# Antibody changes against a BP74 N-terminal domain-containing protein

The target is a BP74 N-terminal domain-containing protein: MEEAYFEVIDAWEDTLIIKLIDPIRIQEARDILAGRETEKTHVMGTVVKQPADYNPGWSYHLSPFSIQFFATAIEVCDGAFRDVEKYLEEVCGAFLPNCVFCPWASRLTKEVYIGDVPSDRII

The starting antibody Fv, numbered sequentially along each chain, is: VH: EVQLQQSGTVLARPGASVKMSCKASGYDFPRYYMHWVKQRPGQGLEWIGTIIPYYGQESYNQKFKGKAKLTAVTSASTAYMEVSSLTNEDSAVYYCTRSLLGFEKYLDYWGQGTSVTVSS VL: DVLMTQTPLSLPVSLGDQASISCRSSQSLLFSKDDTFLEWYLQKPGQSPKLLIYKASNRFSGVPDRFSGSGSGTDFTLKISRVEAEDLGVYYCFQSLKGYTFGGGTKLEIK

Modelled complex:
Amino acid sequence: MEEAYFEVIDAWEDTLIIKLIDPIRIQEARDILAGRETEKTHVMGTVVKQPADYNPGWSYHLSPFSIQFFATAIEVCDGAFRDVEKYLEEVCGAFLPNCVFCPWASRLTKEVYIGDVPSDRII
Amino acid sequence: EVQLQQSGTVLARPGASVKMSCKASGYDFPRYYMHWVKQRPGQGLEWIGTIIPYYGQESYNQKFKGKAKLTAVTSASTAYMEVSSLTNEDSAVYYCTRSLLGFEKYLDYWGQGTSVTVSS
Amino acid sequence: DVLMTQTPLSLPVSLGDQASISCRSSQSLLFSKDDTFLEWYLQKPGQSPKLLIYKASNRFSGVPDRFSGSGSGTDFTLKISRVEAEDLGVYYCFQSLKGYTFGGGTKLEIK
């Protein structure tokens, strides 16, 4: 199966790594980085309350099975990467009640290559 | 085709526990939510909770925290629900049903239901 | 928590009648500009529920075109243009945007 990894930055300049496993999503991410896609540029996905090796520094990650790119701000799932970390116990409950996170202020910055980087230094 | 096959009728005594199963086929079981829904005789549908089998990540209706426990075995494509400390209020048909992980969580396939009767 | 209120609780009809079932949520269910995550399910006697309508107005695969859903925000309607015997049963609305909540059900029955 094809897989690719991308860096996402939010308005507070925190960085999150996403993993894409769907060739359609991978092409969408590359189109965003190339400037070919300018509307559906914001990442959304389901929060998994477990760290991922490719996303060090966070106690959570976005499920690769759930990632989509969207255009319109959605208040119910918006927030900062650090808020998800800070309130992780409340995620899928009082905070982000359906586990979906859609940080409007986020943007893709670059494709990253995890296979060439030691697991304790991702990005 | 997608199928959700649930375990058979359970007769149980007050205070016991019951563990029921939902065997999935025809789709990539670990990558979909599996939800559980309660229906008492002659009454409506009540959402109990959900699990993402790939991660073992559970979410519950507050009413059922501590009453229901959701698990899954991905290698067997089977989700489980255990209902503990049974009372007459737990006598119901219990359904499993799946959804996608994103916001489009419509419940497109349902099991046939497991009937649980709690009696002395 | 989002409360889902259905009216009426029971809807007696004659075959061939139009039927209309209402669902109201205690909070807005708008997801995006034109998308609302409200579903309708039918449970026929002795059967498990089956999906009829998703995103308030879209018919699921195999659902006859006599079923239509409408509404947005907090007020939703399911209409059946000509009721057939196979349409009898209990209809539930369901929201999954802000938690997971079924309406109380509306029983469609012969008068």
């Amino acid at each position: 199966m094809e897989e690719a990894y991308f860096e996402v930055i939010d308005a507070w300049e925190d960085t999150l790594i996403i993993k894409l496993i769907d060739p359609i999503r991978i092409q969408e991410a590359r189109d965003i980085l190339a400037g070919r896609e300018t509307e559906k540029t914001h990442v959304m996905g389901t929060v998994v309350k477990q760290p991922a090796d490719y996303n060090p520094g966070w106690s959570y990650h976005l499920s690769p099975f759930s990632i989509q790119f969207f255009a319109t701000a959605i208040e119910v799932c918006d927030g900062a990467f650090r808020d998800v970390e800070k309130y992780l116990e409340e995620v899928c409950g009082a905070f982000l009640p359906n586990c979906v996170f859609c940080p409007w202020a986020s943007r893709l910055t670059k494709e990253v290559y995890i296979g060439d980087v030691p697991s304790d230094r991702i990005i | 085709e997608v199928q959700l096959q649930q375990s058979g009728t359970v007769l149980a005594r007050p205070g016991a526990s019951v563990k029921m199963s939902c065997k999935a086929s025809g789709y990539d079981f670990p990558r979909y939510y599996m939800h559980w829904v309660k229906q008492r005789p002659g009454q409506g549908l009540e959402w109990i909770g959900t699990i993402i089998p790939y991660y073992g990540q559970e979410s519950y209706n507050q009413k059922f925290k501590g009453k229901a426990k959701l698990t899954a075995v991905t290698s067997a494509s089977t989700a489980y629900m255990e209902v503990s400390s049974l009372t007459n209020e737990d006598s119901a048909v219990y359904y499993c049903t799946r959804s996608l992980l994103g916001f489009e969580k419509y419940l497109d396939y349902w099991g046939q239901g497991t009937s649980v009767t709690v009696s002395s | 928590d989002v409360l889902m209120t259905q009216t009426p609780l029971s809807l007696p009809v004659s075959l061939g009648d139009q039927a209309s079932i209402s669902c109201r949520s205690s909070q807005s269910l708008l997801f995006s500009k034109d998308d609302t995550f409200l579903e309708w399910y039918l449970q026929k006697p002795g059967q498990s529920p089956k999906l009829l309508i998703y995103k308030a107005s879209n018919r699921f695969s195999g659902v006859p075109d006599r079923f239509s859903g409408s509404g947005s925000g907090t007020d939703f309607t399911l209409k059946i243009s000509r009721v057939e015997a196979e349409d009898l049963g209990v209809y539930y609305c369901f929201q999954s945007l802000k938690g997971y909540t079924f309406g109380g059900g509306t029983k469609l029955e012969i008068k």

All structures and binding effects here are computed, not measured, and may be mistaken.

## The light-chain CDR3 and heavy-chain CDR2

What happens with isoleucine in place of light-chain Leu97, whose backbone hydrogen-bonds to the target's Asn98? The modelled interaction gets weaker. Isoleucine only grazes the target's Val76 and Asn98, and both this bond and one from heavy-chain Lys105 to Asn98 disappear. Branching nearer the backbone may shift the loop.

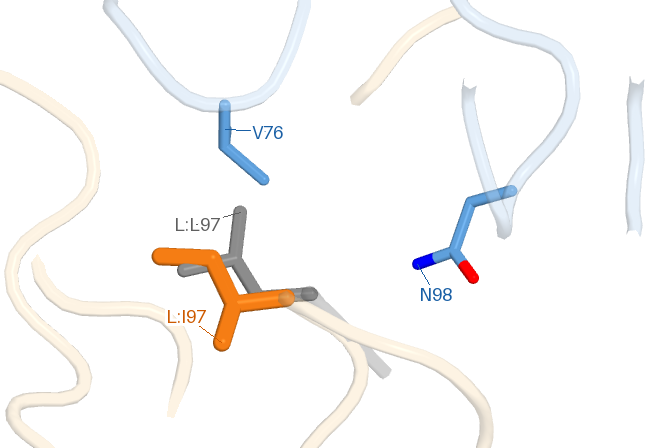
Isoleucine (orange) in place of light-chain Leu97 (gray), with the target's Val76 and Asn98 (blue). In every panel, a dashed line is a polar contact in that particular model; the description keeps to bonds found in a majority of the models.

Heavy-chain Gln57 hydrogen-bonds to the backbone of the target's Val47 and Lys49, so how does phenylalanine fare in its place? Computed binding goes down sharply. No reliable pose emerges, plausibly because the ring has no polar group to offer that backbone.

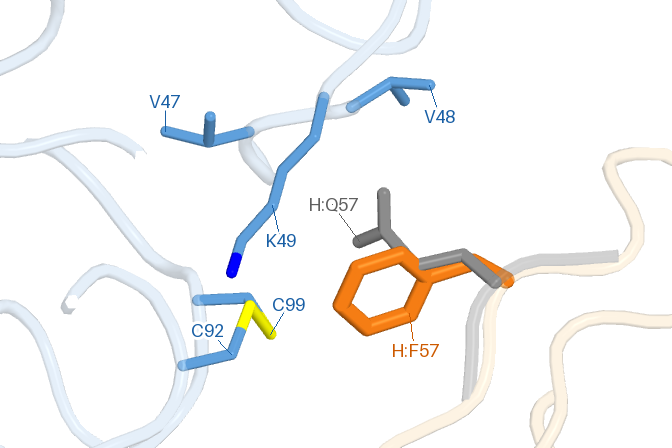
Phenylalanine in place of heavy-chain Gln57, overlaid on the earlier pose near the target's Val47, Val48 and Lys49.

## The CDR3 loops and neighbouring heavy-chain loops

Does glutamate in place of heavy-chain Tyr106 matter, when the tyrosine has no steady contact with the target? The change is predicted to be advantageous and is carried forward. Glutamate makes no steady contact either, and heavy-chain Lys105 loses its bond to the target's Asn98, so the contacts do not explain the gain.

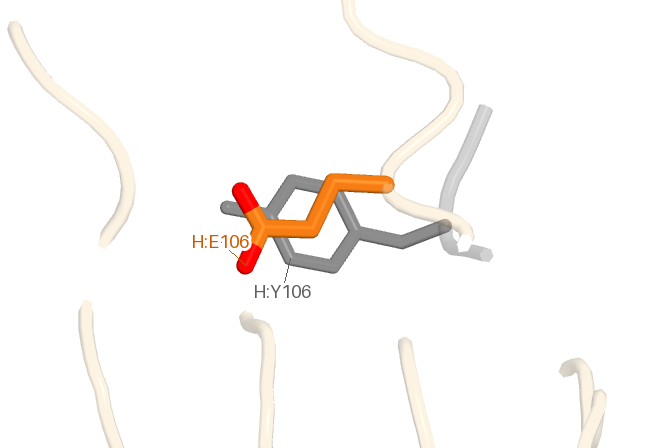
Glutamate in place of heavy-chain Tyr106, with no target residue near enough to show.

What about alanine in place of light-chain Gly99, which just brushes the target's Pro97 and Asn98? This step is predicted to be very damaging. Yet alanine gains a backbone hydrogen bond to Asn98, and light-chain Leu97 now rests against the target's Val76. The contacts leave the loss unexplained, though the loop may need glycine's backbone freedom.

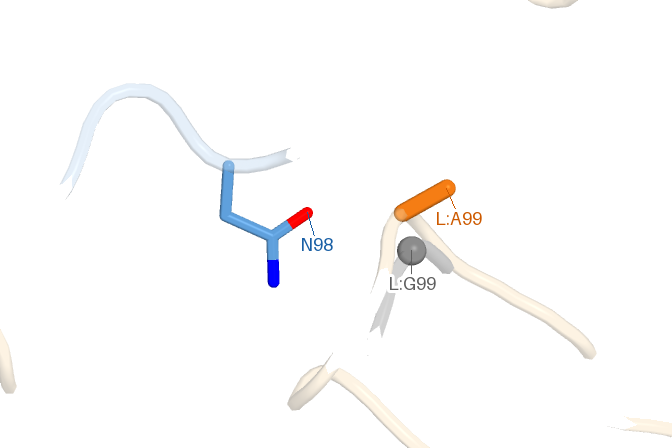
Alanine in place of light-chain Gly99, beside the target's Asn98.

With heavy-chain Glu106 present, what comes of phenylalanine in place of heavy-chain Gln57, still bonded to the backbone of the target's Val47 and Lys49? Again the modelled interaction gets much weaker. The pose is again uncertain, supporting the inference that glutamine's amide is needed.

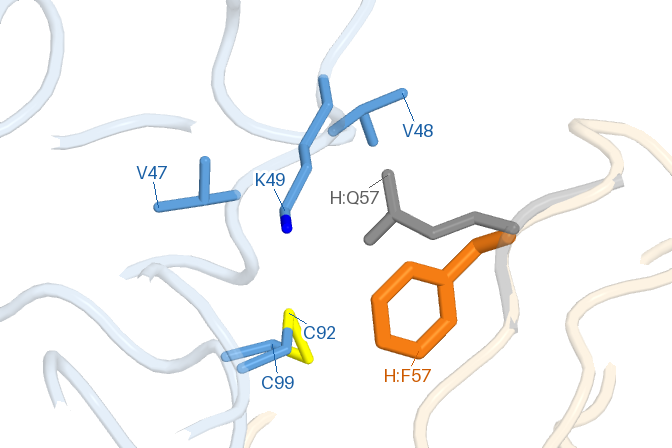
Phenylalanine in place of heavy-chain Gln57, superimposed on the preceding pose by the target's Val47, Val48 and Lys49.

Heavy-chain Arg31 lies against the target's Phe65; what does leucine in its place do? Computed binding goes down. Leucine keeps that contact and light-chain Leu97 reaches the target's Val76, but heavy-chain Tyr55 and Leu101 lose their packing against the target's Phe65 and Ser66, respectively. Arginine's longer side chain may let these neighbours sit better.

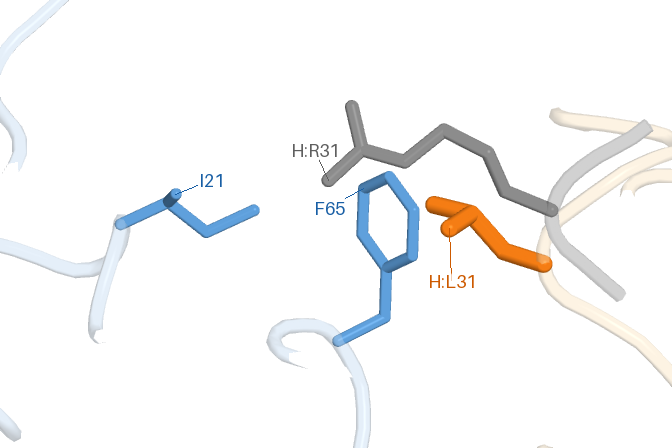
Leucine in place of heavy-chain Arg31, near the target's Ile21 and Phe65.

## The heavy-chain CDR3

What follows from proline in place of heavy-chain Phe103, whose ring meets the target's Cys77, Asn98 and Val100? The modelled interaction gets stronger, and proline stays. It nestles against the target's Met44 and Val100, while light-chain Phe31 picks up Cys77, although heavy-chain Gly102 loses a backbone hydrogen bond to the target's Thr46. A compact, nonpolar ring may fit this patch better and also stiffen the loop.

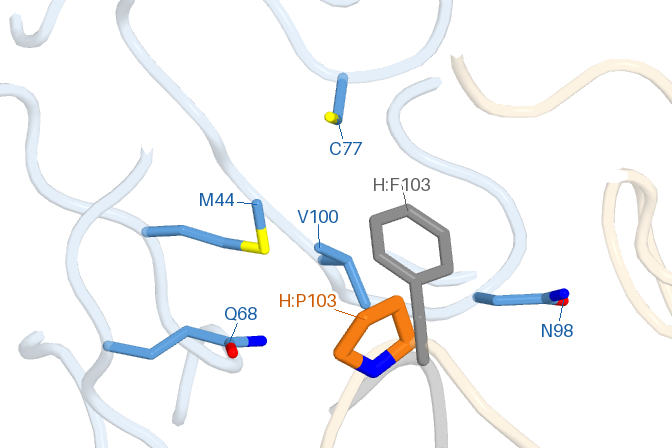
Proline in place of heavy-chain Phe103, among the target's Met44, Cys77, Asn98 and Val100.

Heavy-chain Leu101 touches the target's Phe65 and hydrogen-bonds through its backbone to Thr46, so how does lysine do in its place? Computed binding falls steeply from that of the best design so far. The complex has no dependable pose, perhaps because a long, charged side chain is a poor substitute for compact nonpolar packing.

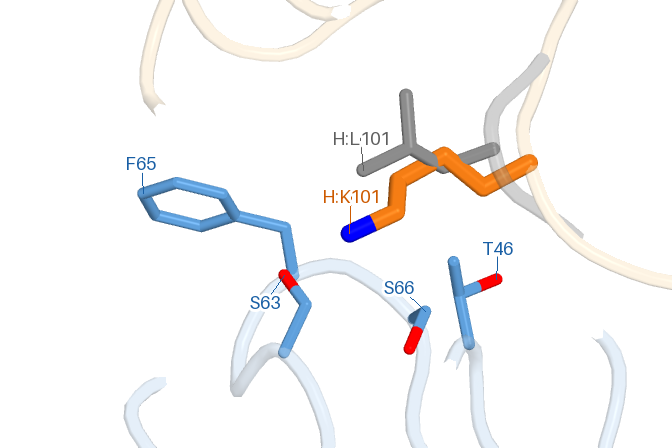
Lysine in place of heavy-chain Leu101, overlaid on the earlier pose with the target's Thr46, Phe65 and Ser66.

And glutamine in place of heavy-chain Lys105, which by now scarcely reaches the target's Asn98 and Val100? Computed binding goes up, and this becomes the best design so far. Glutamine hydrogen-bonds to the backbone of Asn98, heavy-chain Gly102 regains its bond to the target's Thr46, and heavy-chain Gln57 adds packing against the target's Lys49. A neutral amide can probably make this bond without the cost of partly burying a charge.

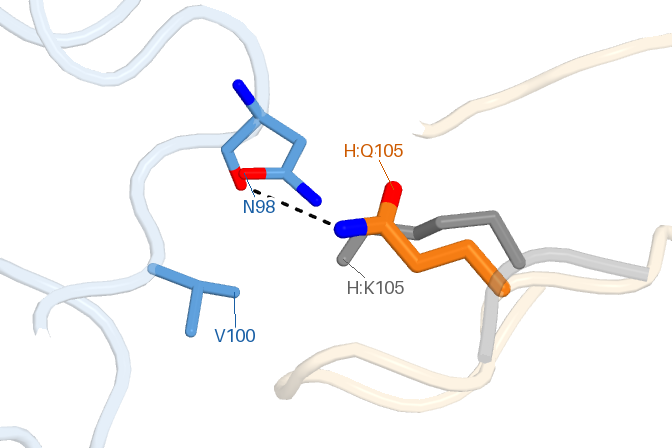
Glutamine in place of heavy-chain Lys105, next to the target's Asn98 and Val100.

## The heavy-chain CDR2 and CDR3

Heavy-chain Tyr55 sits against the target's Val48, Ser63 and Phe65, hydrogen-bonding to Ser63 and, through its backbone, to Gln50. What does phenylalanine in its place bring? The step is predicted to be severely damaging. No convincing pose is found, and since only the hydroxyl is removed, its bond to Ser63 is probably important.

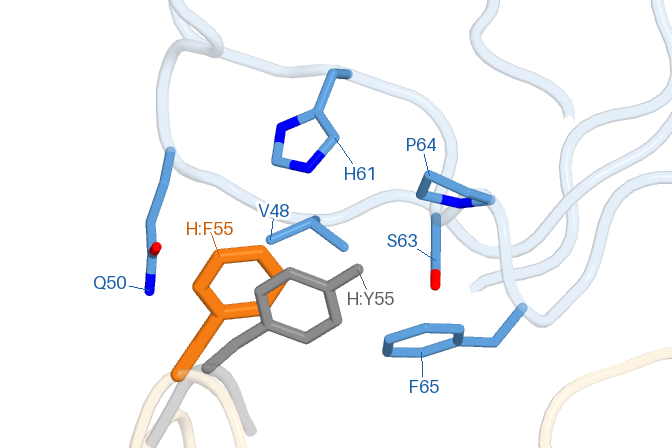
Phenylalanine in place of heavy-chain Tyr55, laid onto the earlier pose among the target's Val48, Gln50, Ser63 and Phe65.

How does tryptophan in place of heavy-chain Tyr55 compare, facing the same Val48, Gln50, Ser63 and Phe65? The modelled interaction gets far weaker. Tryptophan keeps the backbone bond and extends its packing to the target's Gln50, His61 and Pro64, while light-chain Gly99 gains a backbone bond to the target's Asn98. The hydrogen bond to Ser63 is gone, however, and broader contact apparently cannot replace it.

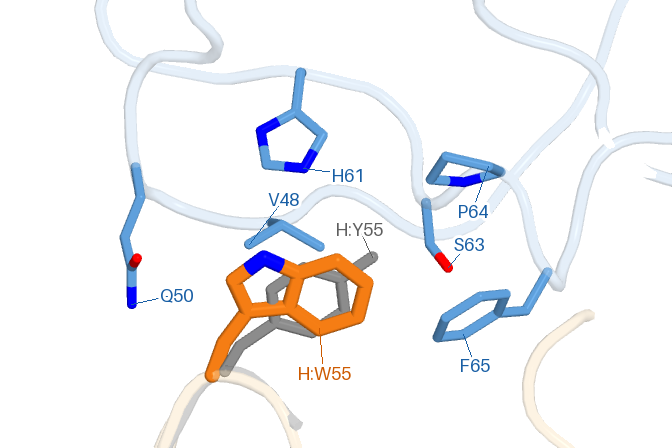
Tryptophan in place of heavy-chain Tyr55, with the target's Val48, Gln50, His61, Ser63, Pro64 and Phe65.

What of tryptophan in place of heavy-chain Ser59, which lightly touches the target's Cys92 and Cys99? Computed binding goes down. The ring covers both cysteines, and heavy-chain Tyr33 gains packing and a hydrogen bond with the target's Thr46. But heavy-chain Tyr55 slips off the target's Phe65 and light-chain Ser32 off the target's Ile74, suggesting that the bulk shifts the antibody.

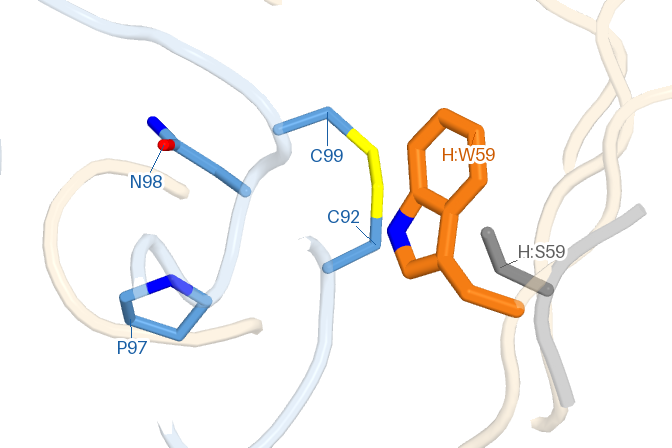
Tryptophan in place of heavy-chain Ser59, by the target's Cys92 and Cys99.

Heavy-chain Leu101 now leans on the target's Phe65 and Ser66; what does phenylalanine in its place do? The change is predicted to be highly damaging. Both contacts survive and light-chain Gly99 gains a backbone bond to the target's Asn98, but heavy-chain Gly102 loses its bond to the target's Thr46. Together with the lysine result, this suggests that leucine's size and shape matter as well as its nonpolar character.

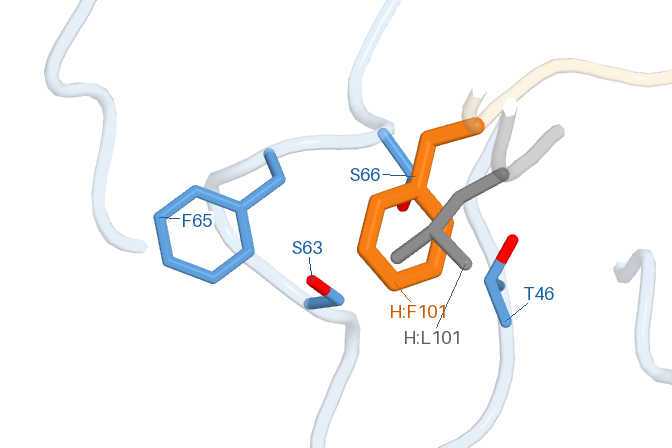
Phenylalanine in place of heavy-chain Leu101, near the target's Thr46, Phe65 and Ser66.

What happens with arginine in place of heavy-chain Tyr55, the partner of the target's Val48, Gln50, Ser63 and Phe65? Computed binding drops a long way. No trustworthy pose results. Arginine can donate hydrogen bonds, but this site seems to need a hydroxyl held in position by an aromatic ring.

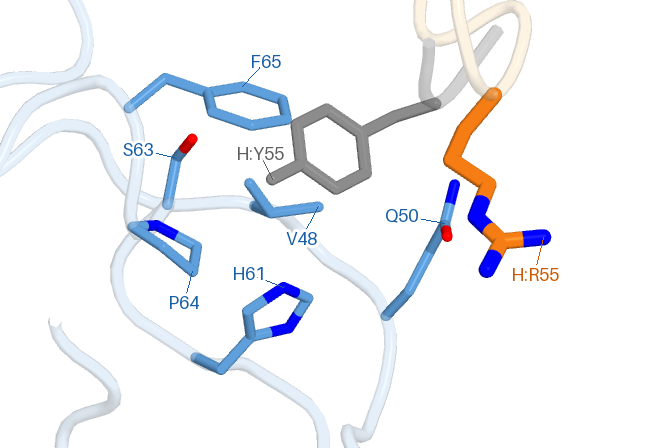
Arginine in place of heavy-chain Tyr55, overlaid on the earlier pose beside the target's Val48, Gln50, Ser63 and Phe65.

## The whole interface

The best design overall carries heavy-chain Pro103, Gln105 and Glu106, and is predicted to bind far better than the start, in a confidently modelled pose: VH: EVQLQQSGTVLARPGASVKMSCKASGYDFPRYYMHWVKQRPGQGLEWIGTIIPYYGQESYNQKFKGKAKLTAVTSASTAYMEVSSLTNEDSAVYYCTRSLLGPEQELDYWGQGTSVTVSS VL: DVLMTQTPLSLPVSLGDQASISCRSSQSLLFSKDDTFLEWYLQKPGQSPKLLIYKASNRFSGVPDRFSGSGSGTDFTLKISRVEAEDLGVYYCFQSLKGYTFGGGTKLEIK

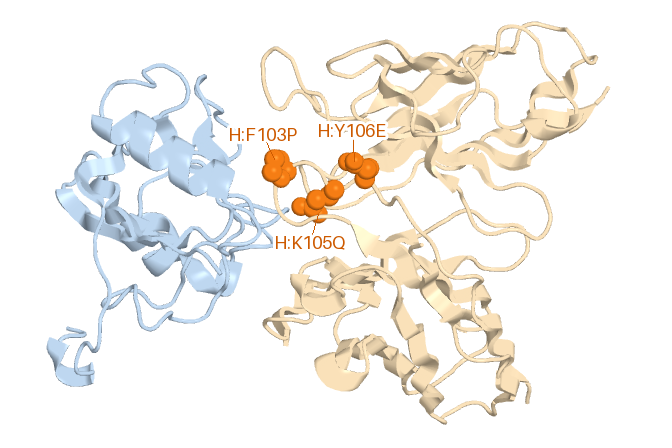
The final complex, with the target in pale blue, the antibody in pale orange and the changed side chains as orange spheres.

What does this target want from a binder? The predictions favor heavy-chain Arg31, Tyr54, Tyr55 and Leu101 around the target's Phe65, with tyrosine's hydroxyl at position 55 available to the target's Ser63. They favor neutral amides facing the target's backbone: heavy-chain Gln57 at Val47 and Lys49, and heavy-chain Gln105 at Asn98. Compact heavy-chain Pro103 suits the target's Met44 and Val100, and glutamate is preferred to tyrosine at heavy-chain 106 for reasons that remain unclear.

Heavy-chain Gly102 and light-chain Ser96 supply backbone bonds to the target's Thr46 and Asn98, while light-chain Phe31, Ser32 and Leu97 together cover its Met44, Ile74, Val76 and Cys77. Of these, only Leu97 is tested, and it is preferred to isoleucine.

The predictions favor keeping light-chain Gly99 and avoiding phenylalanine at heavy-chain 57 or 101, tryptophan at heavy-chain 59, lysine at heavy-chain 101, and any of the replacements tried for heavy-chain Arg31 and Tyr55. Added contact alone is a poor guide to computed binding here.